Mutating a minibinder against an Rv0428c-like SH3 domain protein

The target is the histone acetyltransferase Rv0428c-like SH3 domain-containing protein from Actinomycetes.

Target sequence: MAADARTGGPYAREAGPGDSGVRVTLRYRLPDGRATDVLGVLESWADGSVVVRRRDDTCVTVDEPTVLAVRRIPPPPVRR

Starting binder sequence: SPELEKRIREYAEDLVYYVRNAVEWGRPVEVNFRSPNGDPRELRITLLPGNRVRVTLIRKSTGKKWVFTVPEENIEELEEKFEEALRQ

The predicted pose of the binder on its target:
Amino acid sequence: MAADARTGGPYAREAGPGDSGVRVTLRYRLPDGRATDVLGVLESWADGSVVVRRRDDTCVTVDEPTVLAVRRIPPPPVRR
Amino acid sequence: SPELEKRIREYAEDLVYYVRNAVEWGRPVEVNFRSPNGDPRELRITLLPGNRVRVTLIRKSTGKKWVFTVPEENIEELEEKFEEALRQ
């Protein structure tokens, strides 16, 4: 439900469980209370976990309750 | 090789996206990743007064640092600088 997008403010959720394969930036809260970002392809979003695959093929697994924001990254311009 | 150059461009574009997100969200960012040749790297993004951003890229195996400061409207200029740094 997107009823509270204002409390998510600049941290809106632009992707969710049905969006495997989409490039995203995922912002989430670390145990010490700080927020950090990971950029990559959404690998999975299921069972209370979000997995982002980075370009170096490492995955970051994030507990869904710690997610603060998800933004879609537009495809890069075609370069030739 | 052309394949390596393509990967370097792709990684550099990702780094530009990290910088843009930091500027748009108004928050510093630190990111660890591996470059196309496998070297561990750290990207640090610091927001400066006067709508400028300072970006530090670190090759962790050697401690070498590349430091760039640009106006926020010029973030796309960083792509070529990141490419050069990632080649090393």

All structures here are computer models, and their binding effects are predicted rather than measured.

Problem. Would Y18V, in the binder's first helix, be a predicted gain or loss for binding?

Solution. Neither one, so the starting design remains the current lead. Y18 packs against target V38 and L39 and hydrogen-bonds to the L39 backbone. Valine keeps only the L39 packing, which suggests that the hydrogen bond is dispensable.

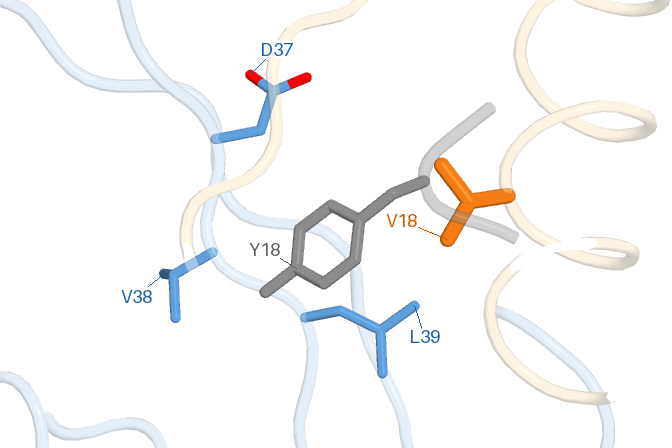
Y18V beside target D37, V38 and L39, with the old side chain gray, the new one orange and target residues blue. Each close-up shows one of several predicted models, with close polar atoms joined by dashes; the text counts only contacts that most of the models share.

Problem. Describe the change in predicted affinity resulting from D14F in the first helix and N32K in the first strand.

Solution. Predicted affinity falls, and the variant has no reliable pose. D14 forms salt bridges with target R23 and R55, while N32 makes a backbone hydrogen bond with target R54. Phenylalanine cannot pair with those arginines, and lysine brings positive charge near another, so either mutation could be responsible.

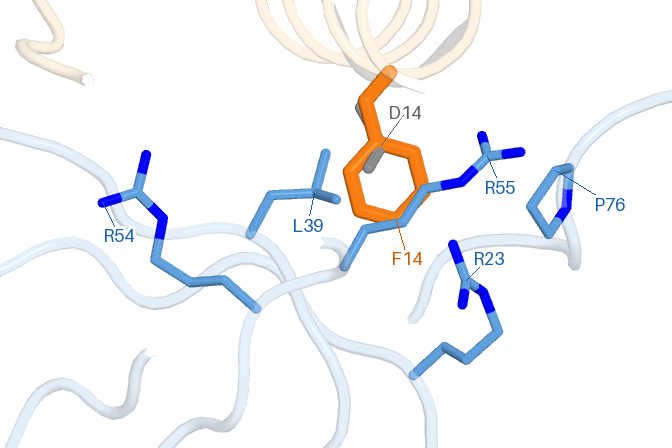
D14F near target R23, L39 and R55.

Problem. Weaker or stronger in the model: the binder with W25T in the first helix and E30D in the first strand?

Solution. Weaker, with its placement uncertain. W25 lies against target T25, R27, D37 and R71, whereas binder E30 only grazes target T36. Losing the broad indole ring seems the likelier cause, though the mutations are not separated here.

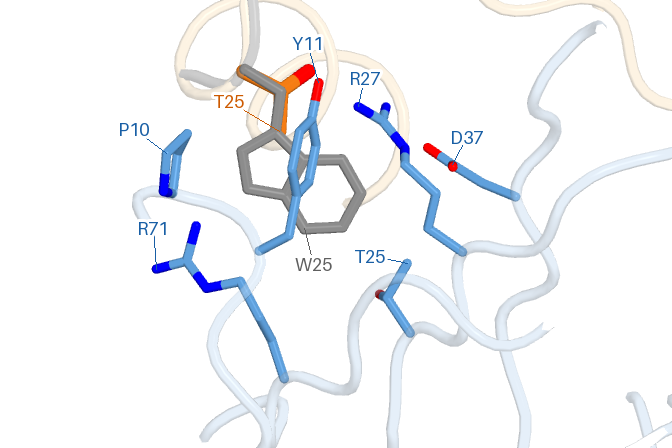
W25T, overlaid on the earlier pose, near target T25, R27, D37 and R71.

Problem. Is predicted binding gained or reduced with W25V alone?

Solution. Reduced, again without a dependable pose. This isolates binder position 25. Valine is hydrophobic but short, so the site probably needs tryptophan's reach and flat face, which suits packing against arginines.

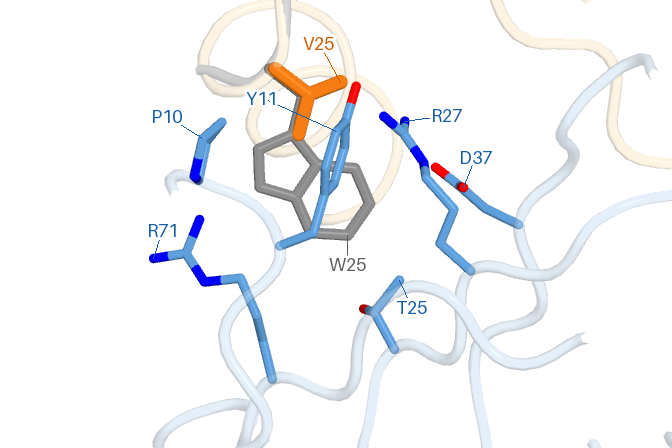
W25V, overlaid on the earlier pose, near target T25, R27, D37 and R71.

Problem. Say whether N21L in the first helix, with V31I and N32D in the first strand, is expected to hurt or help binding.

Solution. It hurts, and the model cannot place the variant with confidence. N21 hydrogen-bonds to target T25, which leucine's side chain cannot do. Binder V31 has no consistent contact, and N32 bonds with target R54. The lost T25 bond is one plausible explanation.

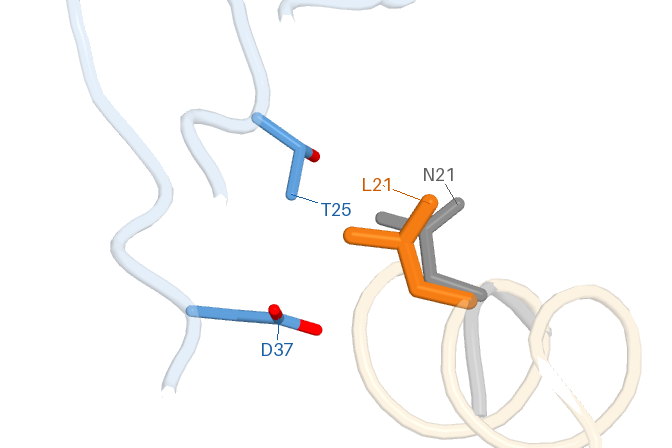
N21L, overlaid on the earlier pose, near target T25 and D37.

Problem. State whether Y18F, with R34P in the first strand, is predicted to be favourable or unfavourable for binding.

Solution. Favourable, and this variant becomes the current lead. F18 gives up the hydrogen bond to target L39 but extends its packing from V38 and L39 to T25 and D37. Binder R34 only brushes target D56, whereas proline rests against it. Broader packing and less positive charge facing an arginine-rich target may both contribute.

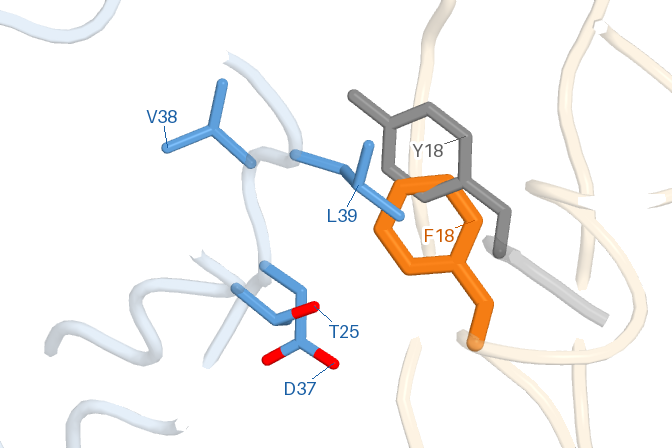
Y18F beside target T25, D37, V38 and L39.

Problem. Would V29T, in the first strand, be a predicted gain or loss?

Solution. A gain, and it is carried forward. V29 packs against target T36 and D37. Threonine is similar in shape but has a hydroxyl, and it hydrogen-bonds to the target's A35 backbone, which may secure the strand. Binder L47 and E72 also pick up contacts with target R6.

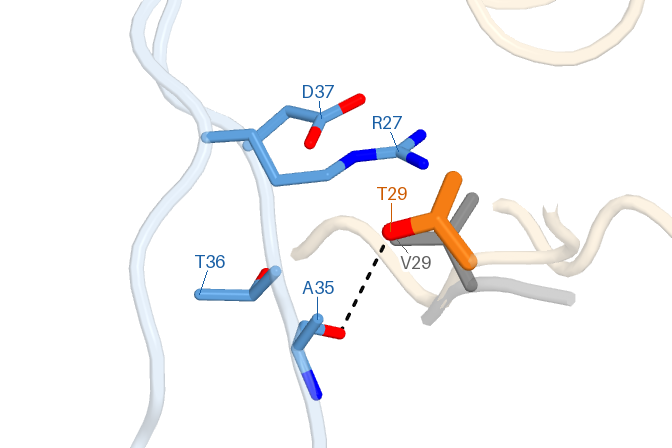
V29T beside target A35, T36 and D37.

Problem. Describe the change in predicted affinity resulting from T29N, with E76D in the second helix.

Solution. Predicted affinity falls. Asparagine hydrogen-bonds to target D37 instead of the A35 backbone, and binder F18 loses its packing on target T25. Binder position 76 makes no lasting contact either way, so the longer side chain at 29 may be unsettling the fit.

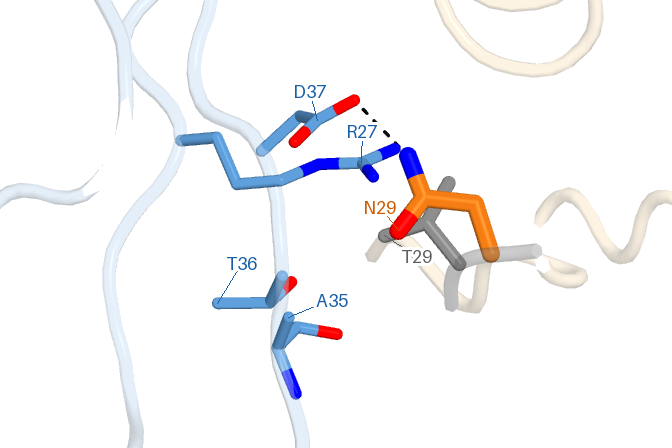
T29N beside target A35, T36 and D37.

Problem. Weaker or stronger in the model: the binder with A22W in the first helix and N32H?

Solution. Much weaker. A22 barely reaches target R27, while tryptophan hydrogen-bonds to target D37. Binder position 32 only skims target R54, before and after. Meanwhile, binder F18 loses target T25 and binder E72 loses its salt bridge with target R6, so the added bulk may disrupt more than it supplies.

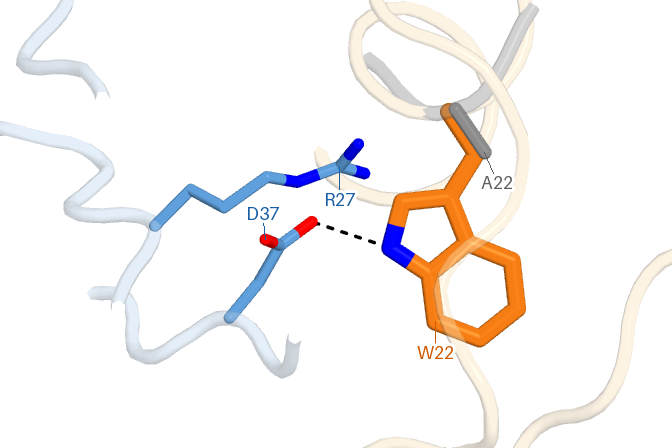
A22W near target R27 and D37.

Problem. Is predicted binding gained or reduced with R27K in the loop after the first helix, L47F in the second strand and E76F?

Solution. Greatly reduced. Binder R27 packs against target Y11, and binder L47 against target R6; neither replacement keeps a stable contact. Position 76 still has none. Binder F18 also loses target T25, and binder N21 its hydrogen bond to target R71. The damage cannot be assigned to one mutation.

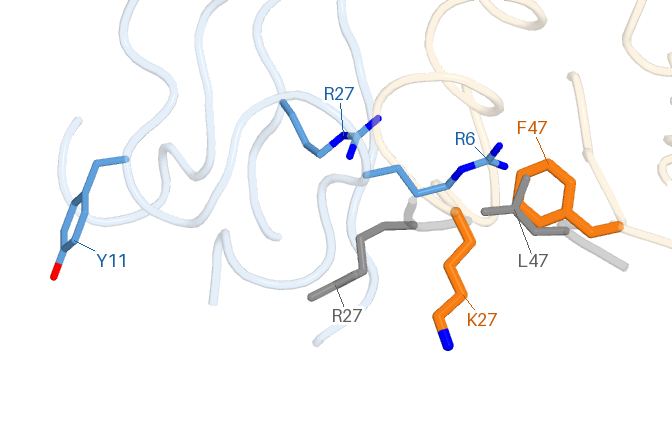
R27K and L47F near target R6, Y11 and R27.

Problem. Say whether F18I and P34E, with N51G in a loop, are expected to hurt or help binding.

Solution. They hurt badly, leaving no trustworthy pose. In the current lead, F18 covers target T25 and D37 through L39, P34 rests on target R54 and D56, and N51 grazes target R6. Isoleucine may cover less surface, and glutamate may repel D56. Valine was tolerated at 18 earlier, so ring loss alone is an uncertain explanation.

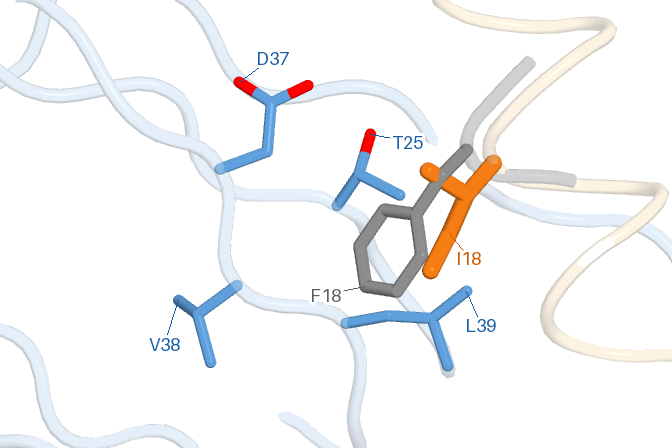
F18I beside target T25, D37, V38 and L39.

Problem. State whether E72D in a loop, with E76L, is predicted to be favourable or unfavourable.

Solution. Strongly unfavourable. D72 retains the salt bridge with target R6, and binder position 76 still makes no regular contact. The pose shifts, but these contacts do not explain the loss.

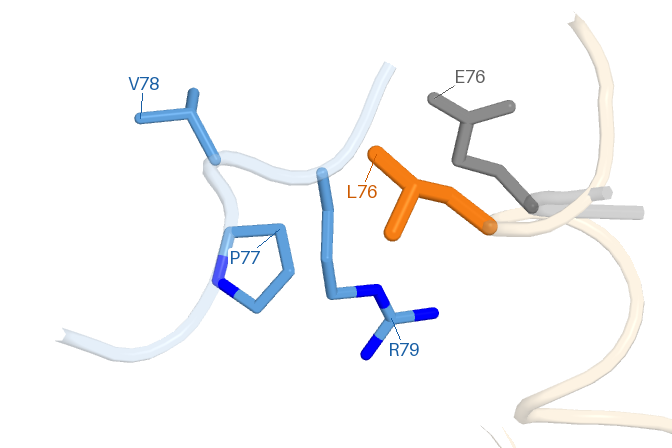
E76L with target P77, V78 and R79.

Problem. Would F18I, N21D and W25E together be a predicted gain or loss?

Solution. A large loss, with no convincing pose. These helix positions form a continuous patch: F18 packs around target L39, N21 hydrogen-bonds to target T25 and R71, and W25 covers target Y11, T25, R27, A69 and R71. Negative charge near arginines apparently cannot make up for dismantling it.

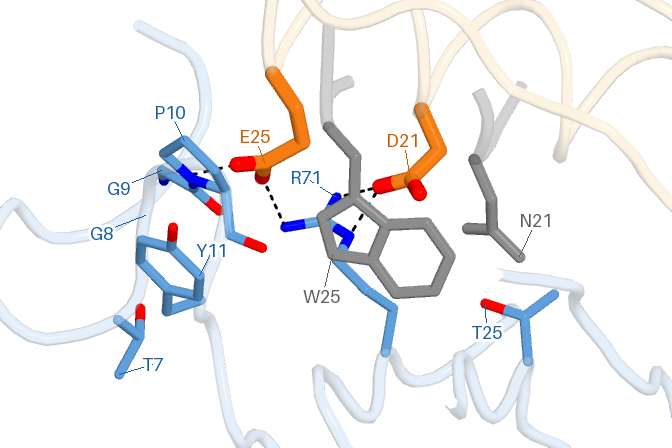
W25E and N21D near target Y11, T25 and R71.

Problem. Describe the change in predicted affinity resulting from Y17E in the first helix, N21E and E30H.

Solution. Predicted affinity falls sharply, and the pose is uncertain. Y17 packs against target L39, I73 and P74 and bonds to the R72 backbone. N21 links target T25 and R71, and binder E30 forms a salt bridge with target R34. A charge beside hydrophobic residues, a longer side chain at 21 and the missing acid at 30 could each be costly.

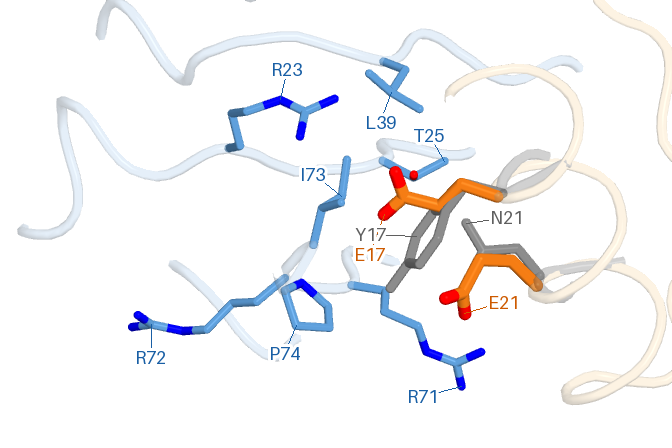
Y17E and N21E, overlaid on the earlier pose, near target T25, L39, R71 and I73.

Problem. Weaker or stronger in the model: the binder with R27E, T29A and E30D?

Solution. Stronger, making this the current lead. Binder R27 packs against target Y11; glutamate hydrogen-bonds to Y11, makes a backbone hydrogen bond with target R27 and forms a salt bridge with target R29. Alanine gives up threonine's bond to target A35, but binder D30 now pairs with A35 backbone to backbone, keeping the links to target R34 and T36. Contacts with target R6 lapse. Better charge matching and strand pairing plausibly outweigh the losses, though no mutation is isolated.

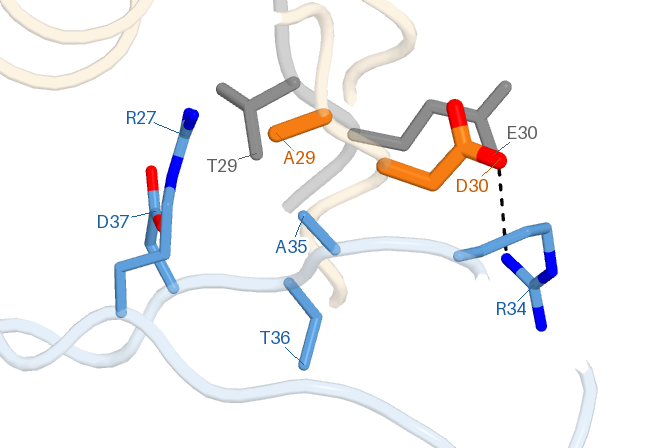
E30D and T29A beside target R34, A35, T36 and D37.

Problem. Is predicted binding gained or reduced with Y17A and V31I?

Solution. Gained, and both mutations join the current lead. Y17 packs against target L39 and I73, while alanine only brushes L39. Binder position 31 now rests on target D37 with either side chain. Isoleucine may fill that space better, but the contacts do not clearly explain the gain.

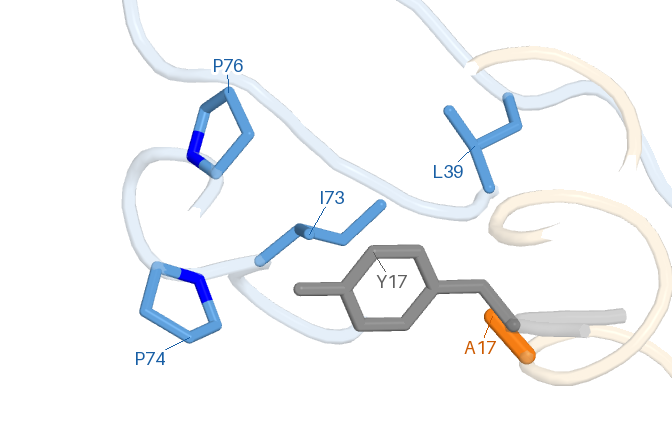
Y17A near target L39, I73 and P74.

Problem. Say whether N21L with I31F is expected to hurt or help binding.

Solution. It hurts greatly. L21 packs against target T25 but forfeits asparagine's hydrogen bonds to T25 and R71. F31 contacts target L39 instead of D37. Binder W25 and E27 both lose contacts with target Y11, and a new salt bridge from E27 to target R27 evidently does not compensate. Lost polar bonds and extra bulk may share the blame.

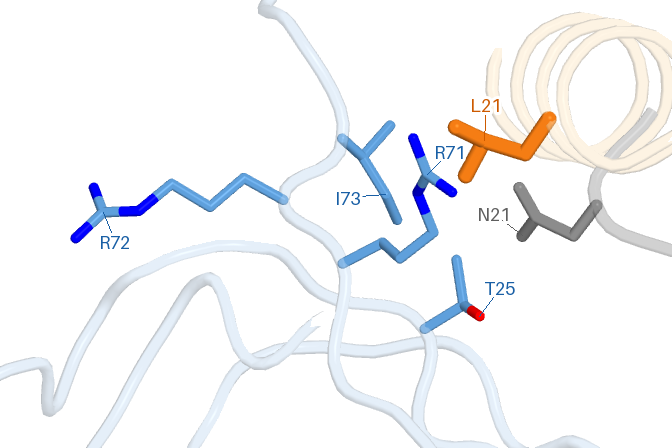
N21L near target T25 and R71.

The best design is the variant that adds Y17A and V31I. It differs from the start by Y17A, Y18F, R27E, V29A, E30D, V31I and R34P, and is predicted to bind far better, with a confidently modelled interface.

Final binder sequence: SPELEKRIREYAEDLVAFVRNAVEWGEPADINFPSPNGDPRELRITLLPGNRVRVTLIRKSTGKKWVFTVPEENIEELEEKFEEALRQ

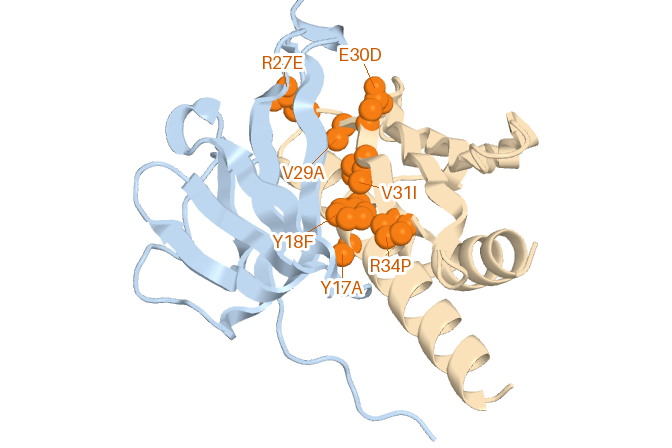
The final complex, with the target pale blue, the binder pale orange and side chains that differ from the start as orange spheres.

The predictions favour a binder that packs against the target's strands and meets its arginines with acids. On the binder's first helix, F18 covers target T25, D37 and L39, N21 supplies a compact amide for target T25 and R71, and W25 provides a broad ring against target Y11, R27, A69 and R71. Binder E10, E13, D14 and E24 form salt bridges with target R23, R55, R71 and R79.

Beyond that helix, the models favour acids at binder positions 27 and 30, facing target R29 and R34, and backbone pairing with target A35. Threonine or alanine fits at binder position 29, isoleucine at 31 and proline at 34, while 17 can be small. Binder L47 and E72 engage target R6 again in the final model.

The predictions argue most directly against shrinking binder W25. Replacing binder D14 or N21, adding aromatic bulk at 22 or 31, and changing E76 also accompany predicted losses, but only in combination with other mutations, so those warnings are less certain.